A nanobody against a 4'-phosphopantetheinyl transferase superfamily protein, one step at a time

The target was a 4'-phosphopantetheinyl transferase superfamily protein from Cyanobacteriota, and the binder was a nanobody. Every structure and every verdict on binding below came from computation, not from an experiment. Residues are numbered sequentially along each chain as shown.

Target sequence: MLQFESKIAVKGIGIDITSIERISRLIERYDRQTLALLFAEKEINFCQLTSNPQQAYALCFAAKEAVAKALGTGLAEMDWNEIEVQIMPEKLTINLSGQATTQAEKRGIKNWLVTWFSWDNHVLVHVVAI

Starting nanobody, the first working design: QVQLVESGGRLVQTGGSLRLSCAASGDTSSIHINGWFRQAPGKEREFVAAIYSIVEETYYADSVAGRFTISRDNAKNTVALQMNSLKPEDTAIYYCAASRGMRNVYNMDYWGQGTQVTVSS

This is the structural model for those sequences.
């Protein structure tokens, strides 16, 4: 009674480090229609409104990679924009759709714990599927 | 419309190497994914490798990771599969494939006719 332990089973772990400059070149090279193949519409809208769009896009990209690693499939088994990242003050939230949802459901994944930070020209995203 | 033609399949010894090539023609301007699949006798076609050109990333089936390398030559509009340390279980018809989206590799839009690779013991 003095201590309550909830049952939280880790279903997967993923981490990605992404170059901000690499993502800057990608978003400059391609038009919005092509970027929508990689990023959900809400991600594009949010990233374009922030004070540092290049870092915001890099965070979204790194989060997609980290989520796919945690799923054990990589991004080859889903459409890239089916992993949607919502950037909020002090946290990142992961929203899945389509085949990405199917993959998460197969593994019993119900939620995502996300940690991130940036330095110099890089961002790091670490996700834990629970 | 896109046409894909594979070449380079042949008989090789276990432990050997082989390079497959895939030439693409037609309206290739929006092709963003290129891949290789294989089908052994009596089995379903299975994923081997893919290259996603927008993000410049490659993916491999676990059974070939570390032994096979996919690459793309944009100037020649060709895709290659370098196959090293070949094993008898690599024996199959190898197909190249392509897609315009950033989609699941199991939803490829275009397929070649295949090239036979046979690995003898």
């Amino acid at each position: 009674m003095l201590q309550f332990e909830s049952k939280i089973a880790v279903k997967g772990i993923g981490i990605d480090i992404t170059s901000i400059e690499r993502i800057s070149r990608l978003i400059e090279r391609y038009d919005r229609q092509t970027l929508a193949l990689l990023f959900a519409e809400k991600e594009i809208n949010f990233c374009q409104l922030t004070s540092n769009p290049q870092q915001a896009y890099a965070l979204c990209f790194a989060a997609k990679e980290a989520v796919a690693k945690a799923l054990g499939t990589g991004l080859a088994e889903m459409d890239w924009n089916e992993i949607e990242v919502q950037i909020m003050p002090e946290k990142l939230t992961i929203n899945l759709s389509g085949q990405a949802t199917t993959q998460a459901e197969k593994r019993g994944i119900k939620n995502w714990l996300v940690t991130w930070f940036s330095w110099d020209n890089h961002v790091l995203v670490h996700v834990v599927a629970i | 419309q896109v046409q894909l033609v594979e070449s380079g399949g042949r008989l090789v010894q276990t432990g050997g190497s082989l390079r497959l090539s895939c030439a693409a023609s037609g309206d290739t301007s929006s092709i963003h994914i290129n891949g290789w699949f294989r089908q052994a006798p009596g089995k379903e076609r299975e994923f081997v490798a893919a290259i996603y050109s927008i993000v410049e990333e490659t993916y491999y089936a676990d059974s070939v990771a570390g032994r096979f390398t996919i690459s793309r030559d944009n100037a020649k509009n060709t895709v290659a599969l370098q196959m090293n340390s070949l094993k008898p279980e690599d024996t199959a018809i190898y197909y190249c494939a392509a897609s315009r989206g950033m989609r699941n590799v199991y939803n490829m839009d275009y397929w070649g006719q295949g090239t036979q690779v046979t690995v003898s013991s």

The first design carried V55Y, in the nanobody's second binding loop, CDR2. V55 packed against the target's L38, F61 and W80, and its backbone hydrogen-bonded to the target's R22. V55Y on the target: probable impairment, and a large one. The model could not place Y55 with any confidence, so there were no new contacts to read. One possible reason is size: tyrosine is much bulkier than valine, and this version of the interface may not have had room for it. The working design kept V55.

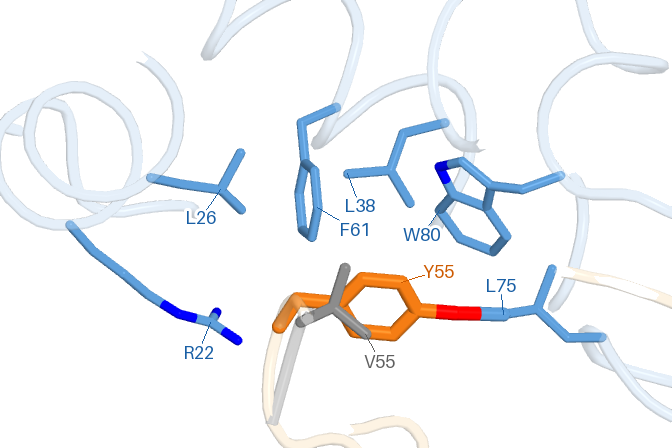
V55Y in close-up, with the old side chain in gray, the new one in orange and target residues, including R22, L38, F61 and W80, in blue. Dashes in these pictures mark polar contacts in a single prediction; the description keeps to bonds found in a majority of the models.

The second design paired I54P in CDR2 with V105G in CDR3, the third binding loop. I54 sat among the target's Y30, T34 and L38, a largely greasy patch. V105 packed on the target's A76 and shared a backbone-to-backbone hydrogen bond with it. The short version for I54P with V105G: likely much worse binding. Neither new residue received a trustworthy position. Both mutations trimmed a greasy side chain, which may have cost packing, but the pair was tested together and the blame cannot be divided. Both were dropped.

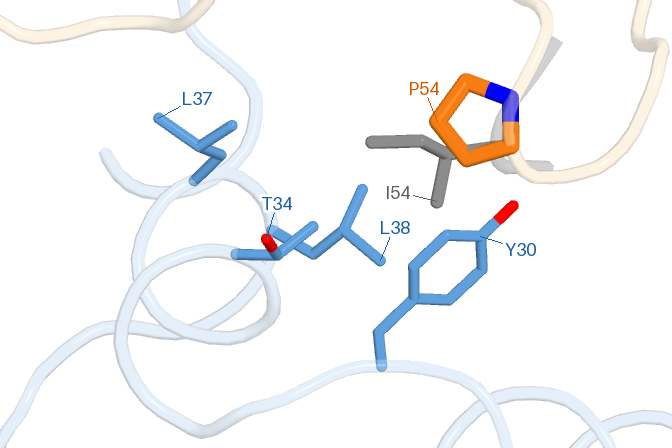
I54P, laid onto the earlier design's pose, beside target residues Y30, T34, L37 and L38.

Next came N104S in CDR3. The side chain of N104 hydrogen-bonded to the backbone of the target's E77, its own backbone hydrogen-bonded to D79, and the residue packed on E77 and M78. Carrying N104S, the binder was predicted to be improved in binding relative to the working design. S104 still packed on E77 and M78, but its side chain now hydrogen-bonded to the backbone of A76, and its backbone paired with that of M78. Serine is smaller than asparagine yet still polar, which may suit a spot lined with target backbone. S104 was carried forward.

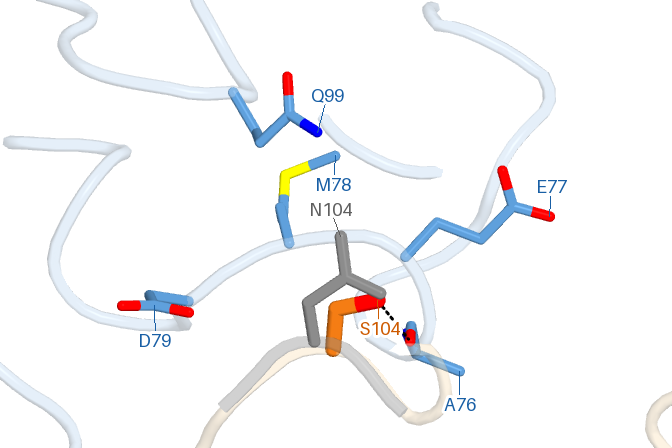
N104S in close-up, with target residues A76, E77, M78 and D79.

The fourth design combined S53T in CDR2 with S104R in CDR3. S53 made only marginal contact with the target's Y30, while S104 had the contacts just described. Together, S53T and S104R were predicted to render the binder far less potent at binding the target. T53 stayed as marginal as S53 had been. R104 packed on E77, M78 and Q99, and its backbone hydrogen-bonded to D79, but the links to A76 and M78 backbone were gone. Elsewhere, the binder's Y52 lost its packing on W80, M102 its backbone hydrogen bond to W80, and R103 its packing on D79. Arginine's bulk may have disturbed the loop, though the pairing leaves that unproven. The working design stayed as it was.

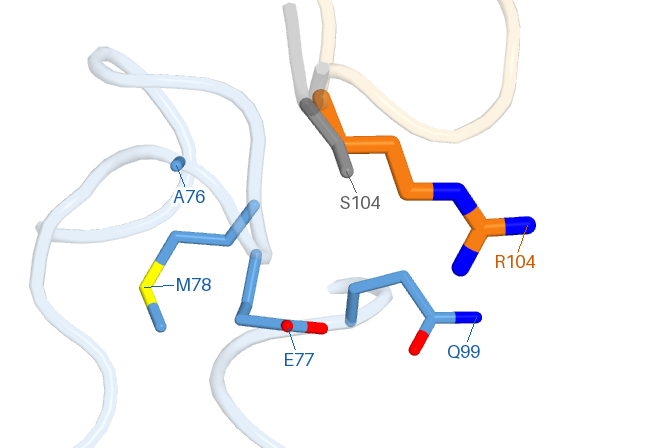
S104R in close-up, with target residues A76, E77, M78 and Q99.

The fifth design brought V55Y back, now alongside S104, and added S99A in CDR3. V55 still had its contacts with R22, L38, F61 and W80, and S99 had no steady contact with the target. Relative to the working design, V55Y with S99A was predicted to make the interaction with the target stronger. Y55 hydrogen-bonded to R22 and packed on R22, I23, L26 and F61. The binder's E57 lost its salt bridge with R22 but packed on W80, and Y59 gained packing on G74 and a hydrogen bond to the backbone of L75. Tyrosine offers both an aromatic ring and a polar hydroxyl, a plausible match for a greasy patch beside an arginine. What S99A contributed, if anything, cannot be separated out, and A99 still touched nothing steadily. Both mutations were carried forward.

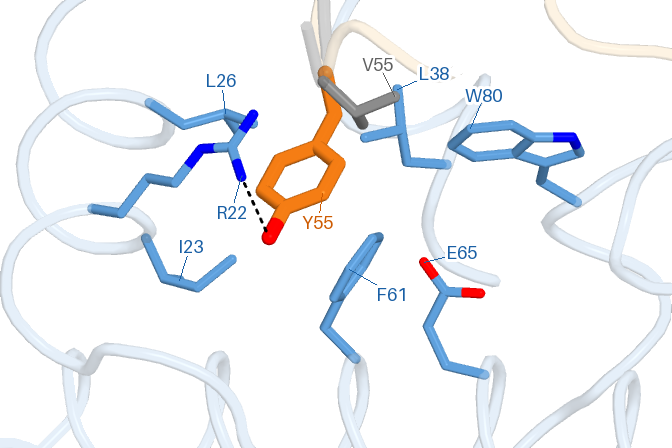
V55Y in close-up, with target residues R22, I23, L26 and F61 among those drawn.

The sixth design tested E57R in CDR2. In the working design, E57 packed on the target's W80 but lay close to E65, which has the same negative charge. With E57R in place, the binder was predicted to outperform the working design. R57 formed a salt bridge with E65 and kept its packing on W80, although its positive charge now lay near that of R22. The likely reason is that trading repulsion from E65 for attraction outweighed the new crowding of positive charge. R57 was carried forward.

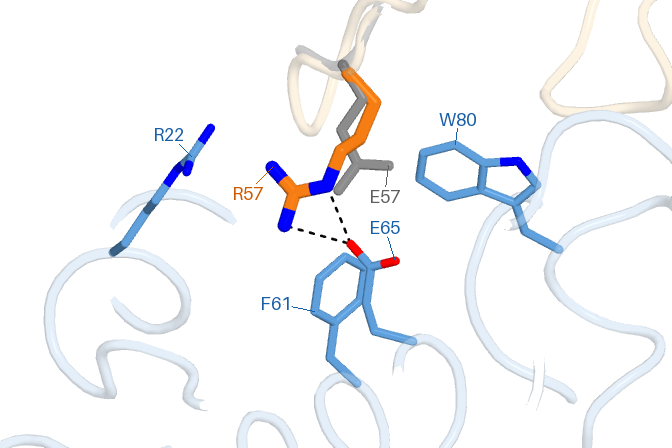
E57R in close-up, with target residues R22, E65 and W80 among those drawn.

The seventh design returned to CDR3 with V105F. V105 still packed on A76 and shared a backbone-to-backbone hydrogen bond with it. V105F on the target: probable impairment, again large. F105 packed on A76 but lost the backbone hydrogen bond. S104 regained a side-chain hydrogen bond to the backbone of A76, while R57 lost its packing on W80 and Y59 its packing on L75. Phenylalanine may simply be too big here to let the backbone keep its pairing. V105 was retained.

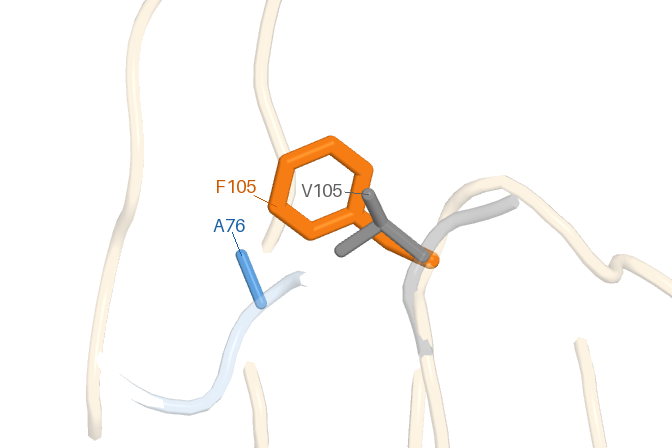
V105F in close-up, with target residue A76.

The eighth design made R57V, at the position that had held glutamate and then arginine. R57 had the salt bridge with E65 and the packing on W80, with R22 nearby. The short version for R57V: likely much worse binding. V57 still packed on W80, and Y55 now reached W80 as well, but the salt bridge was gone, and Y59 lost its contacts with G74 and L75. Valine has no charge to offer E65, which probably explains at least part of the drop. R57 stayed.

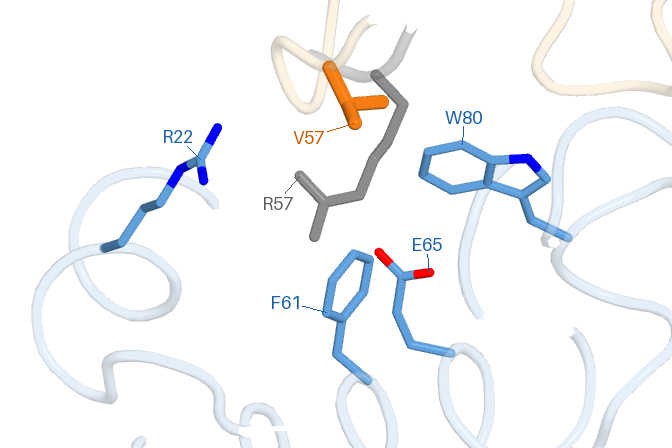
R57V in close-up, with target residues R22, E65 and W80 among those drawn.

The ninth design joined Y55W in CDR2 to G101R in CDR3. Y55 hydrogen-bonded to R22 and packed on R22, I23, L26 and F61, whereas G101 only grazed the target's L37. Carrying Y55W and G101R, the binder was predicted to be severely impaired in binding relative to the working design. Neither W55 nor R101 could be placed reliably. Both replacements are larger than what they replaced, so crowding is a reasonable guess, but the result does not show which one mattered. Neither was kept.

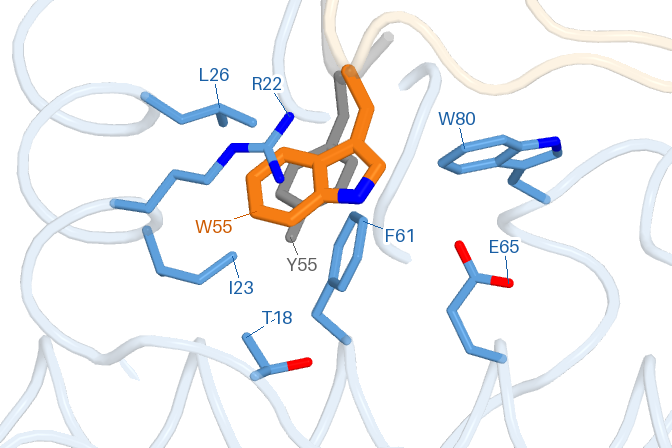
Y55W in close-up, with target residues R22, I23, L26 and F61 among those drawn.

The tenth design changed the same CDR2 position alone, with Y55V, restoring the starting design's valine. The tyrosine's contacts were those just listed. Y55V was predicted to render the binder far less potent at binding the target. V55 went back to packing on L38, F61 and W80, with its backbone hydrogen-bonded to R22. R57 lost its packing on W80, and Y59 lost G74 and its hydrogen bond to L75. Valine lacks both the ring and the hydroxyl, so it probably could not replace what tyrosine did in this context. Y55 remained.

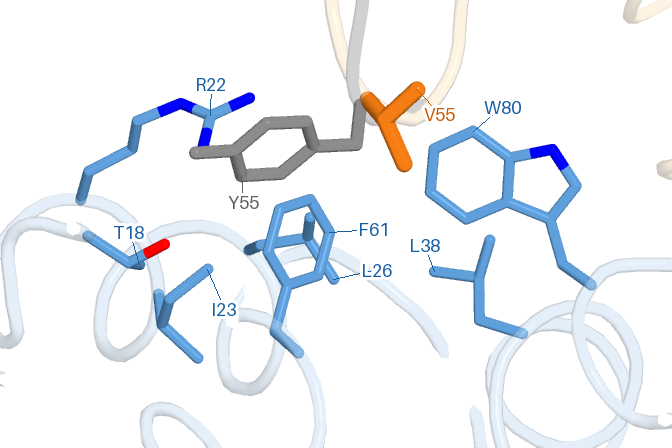
Y55V in close-up, with target residues R22, L38, F61 and W80 among those drawn.

The eleventh design carried Y59D, also in CDR2. Y59 packed on G74, L75 and A76, and its side chain hydrogen-bonded to the backbone of L75. Relative to the working design, Y59D was predicted to make the interaction with the target much weaker. D59 kept only the packing on A76. Some contacts appeared elsewhere, with H32 and I54 reaching L37 and Y55 reaching W80, but Y55 lost I23 and R103 lost D79. Aspartate is small and charged, a poor stand-in for a broad aromatic ring, and that may be why. Y59 was kept.

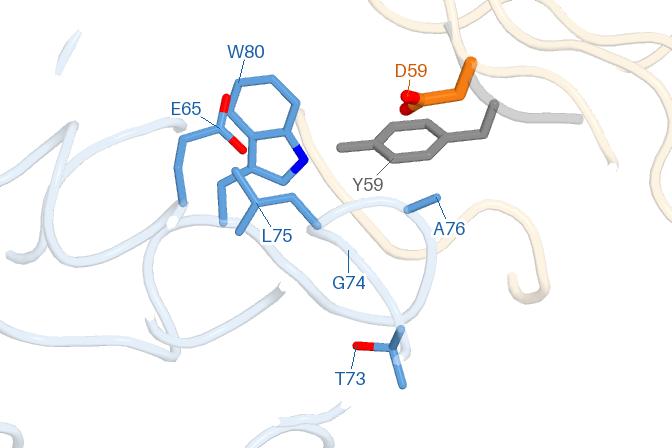
Y59D in close-up, with target residues G74, L75 and A76 among those drawn.

The twelfth design made Y52F in CDR2, a change that removes only a hydroxyl group. Y52 packed on the target's W80. With Y52F in place, the binder was predicted to fall far below the working design. Yet F52 packed on W80 just as Y52 had, and the contacts offer no explanation for so large a drop. The hydroxyl seems to matter in some way they do not show. Y52 was kept.

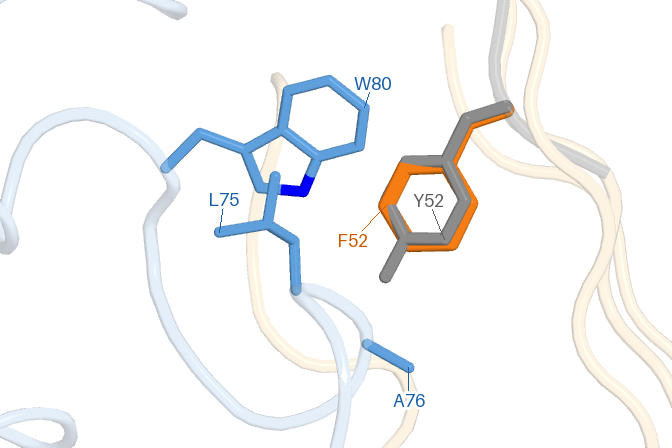
Y52F in close-up, with target residues L75, A76 and W80.

The thirteenth design tested I54G by itself. I54 still packed on Y30, T34 and L38. I54G on the target: probable impairment, and a large one. The model gave G54 no dependable position. Glycine has no side chain with which to fill this greasy patch, which is the likely cause. I54 was kept.

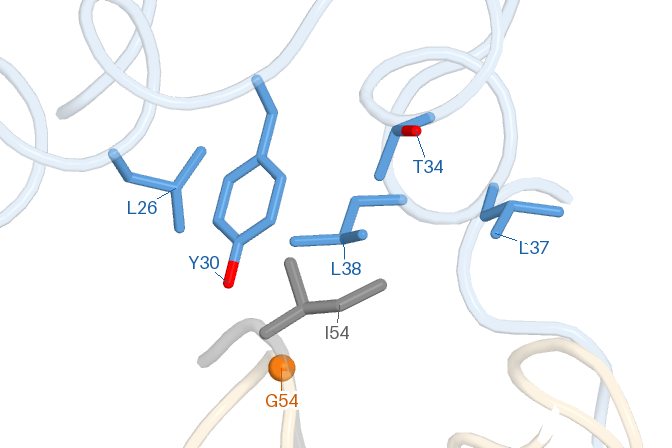
I54G, laid onto the earlier design's pose, with target residues Y30, T34 and L38 among those drawn.

The fourteenth design carried E56F in CDR2. By this stage E56 did no more than brush against the target's R22. The short version for E56F: likely no real change in binding. F56 brushed against R22 in the same slight way. A side chain with so little contact probably has little to lose or gain, even when a charge is swapped for a ring. With no predicted gain, the working design kept E56.

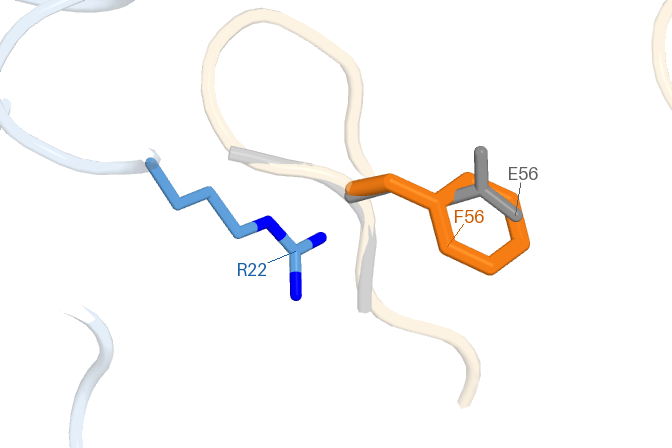
E56F in close-up, with target residue R22.

The fifteenth design returned to position 52 with Y52S. Y52 was still packed on W80. Carrying Y52S, the binder was predicted to be far worse in binding than the working design. S52 had no pose worth trusting. Serine keeps a hydroxyl but loses the ring that lay against W80, and that loss probably hurt. Y52 stayed.

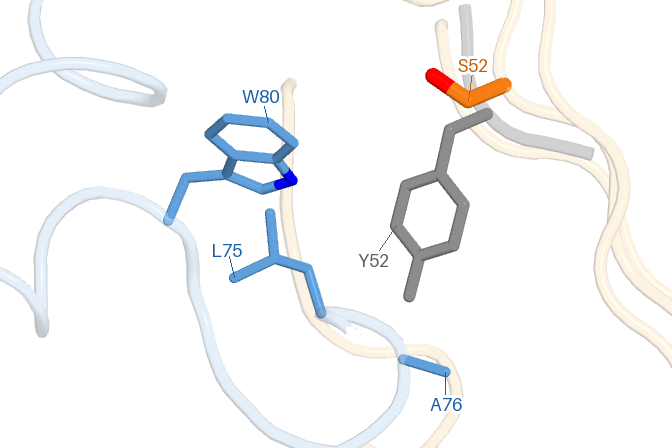
Y52S in close-up, with target residues L75, A76 and W80.

The overall best was therefore the sixth design, which combined N104S, V55Y, S99A and E57R and was predicted to bind far better than the starting nanobody.

Final nanobody sequence: QVQLVESGGRLVQTGGSLRLSCAASGDTSSIHINGWFRQAPGKEREFVAAIYSIYERTYYADSVAGRFTISRDNAKNTVALQMNSLKPEDTAIYYCAAARGMRSVYNMDYWGQGTQVTVSS

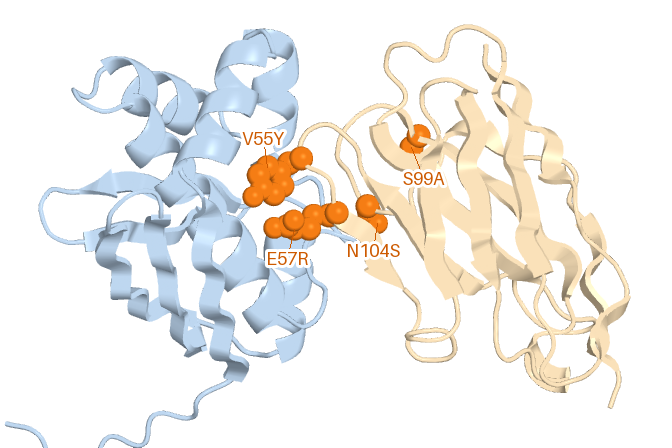
The whole final complex, with the target in pale blue, the binder in pale orange and the side chains that differ from the start shown as orange spheres.

What this target wants, as far as the predictions go, is a CDR2 that fills a greasy surface and answers its charges, with a compact CDR3 lying along the 74–79 loop. At binder position 54, they favor a greasy side chain such as isoleucine against Y30, T34 and L38; glycine did badly alone, and proline did badly in a pair. Position 55 favors tyrosine beside R22, I23, L26 and F61, but only in the right surroundings: it failed in the starting design and succeeded once S104 and A99 were present. Position 57 favors a positive charge facing E65, since both glutamate and valine ranked lower. Positions 52 and 59 favor tyrosine, the first against W80 and the second along G74, L75 and A76; at 52, even phenylalanine was predicted to be a poor substitute.

In CDR3, position 104 favors a small polar residue, and serine ranked above asparagine. Arginine there is best avoided, though it was tested only together with S53T. Position 105 favors valine, which packs on A76 while its backbone pairs with that of A76; phenylalanine lost that pairing, and glycine fared badly only in company with I54P. Position 56 seems tolerant, and so is a poor place to look for gains. M102, R103 and Y106 also touch the target, at L37, L38 and W80, at D79 and at E77 respectively, but they were never varied, so their importance remains open.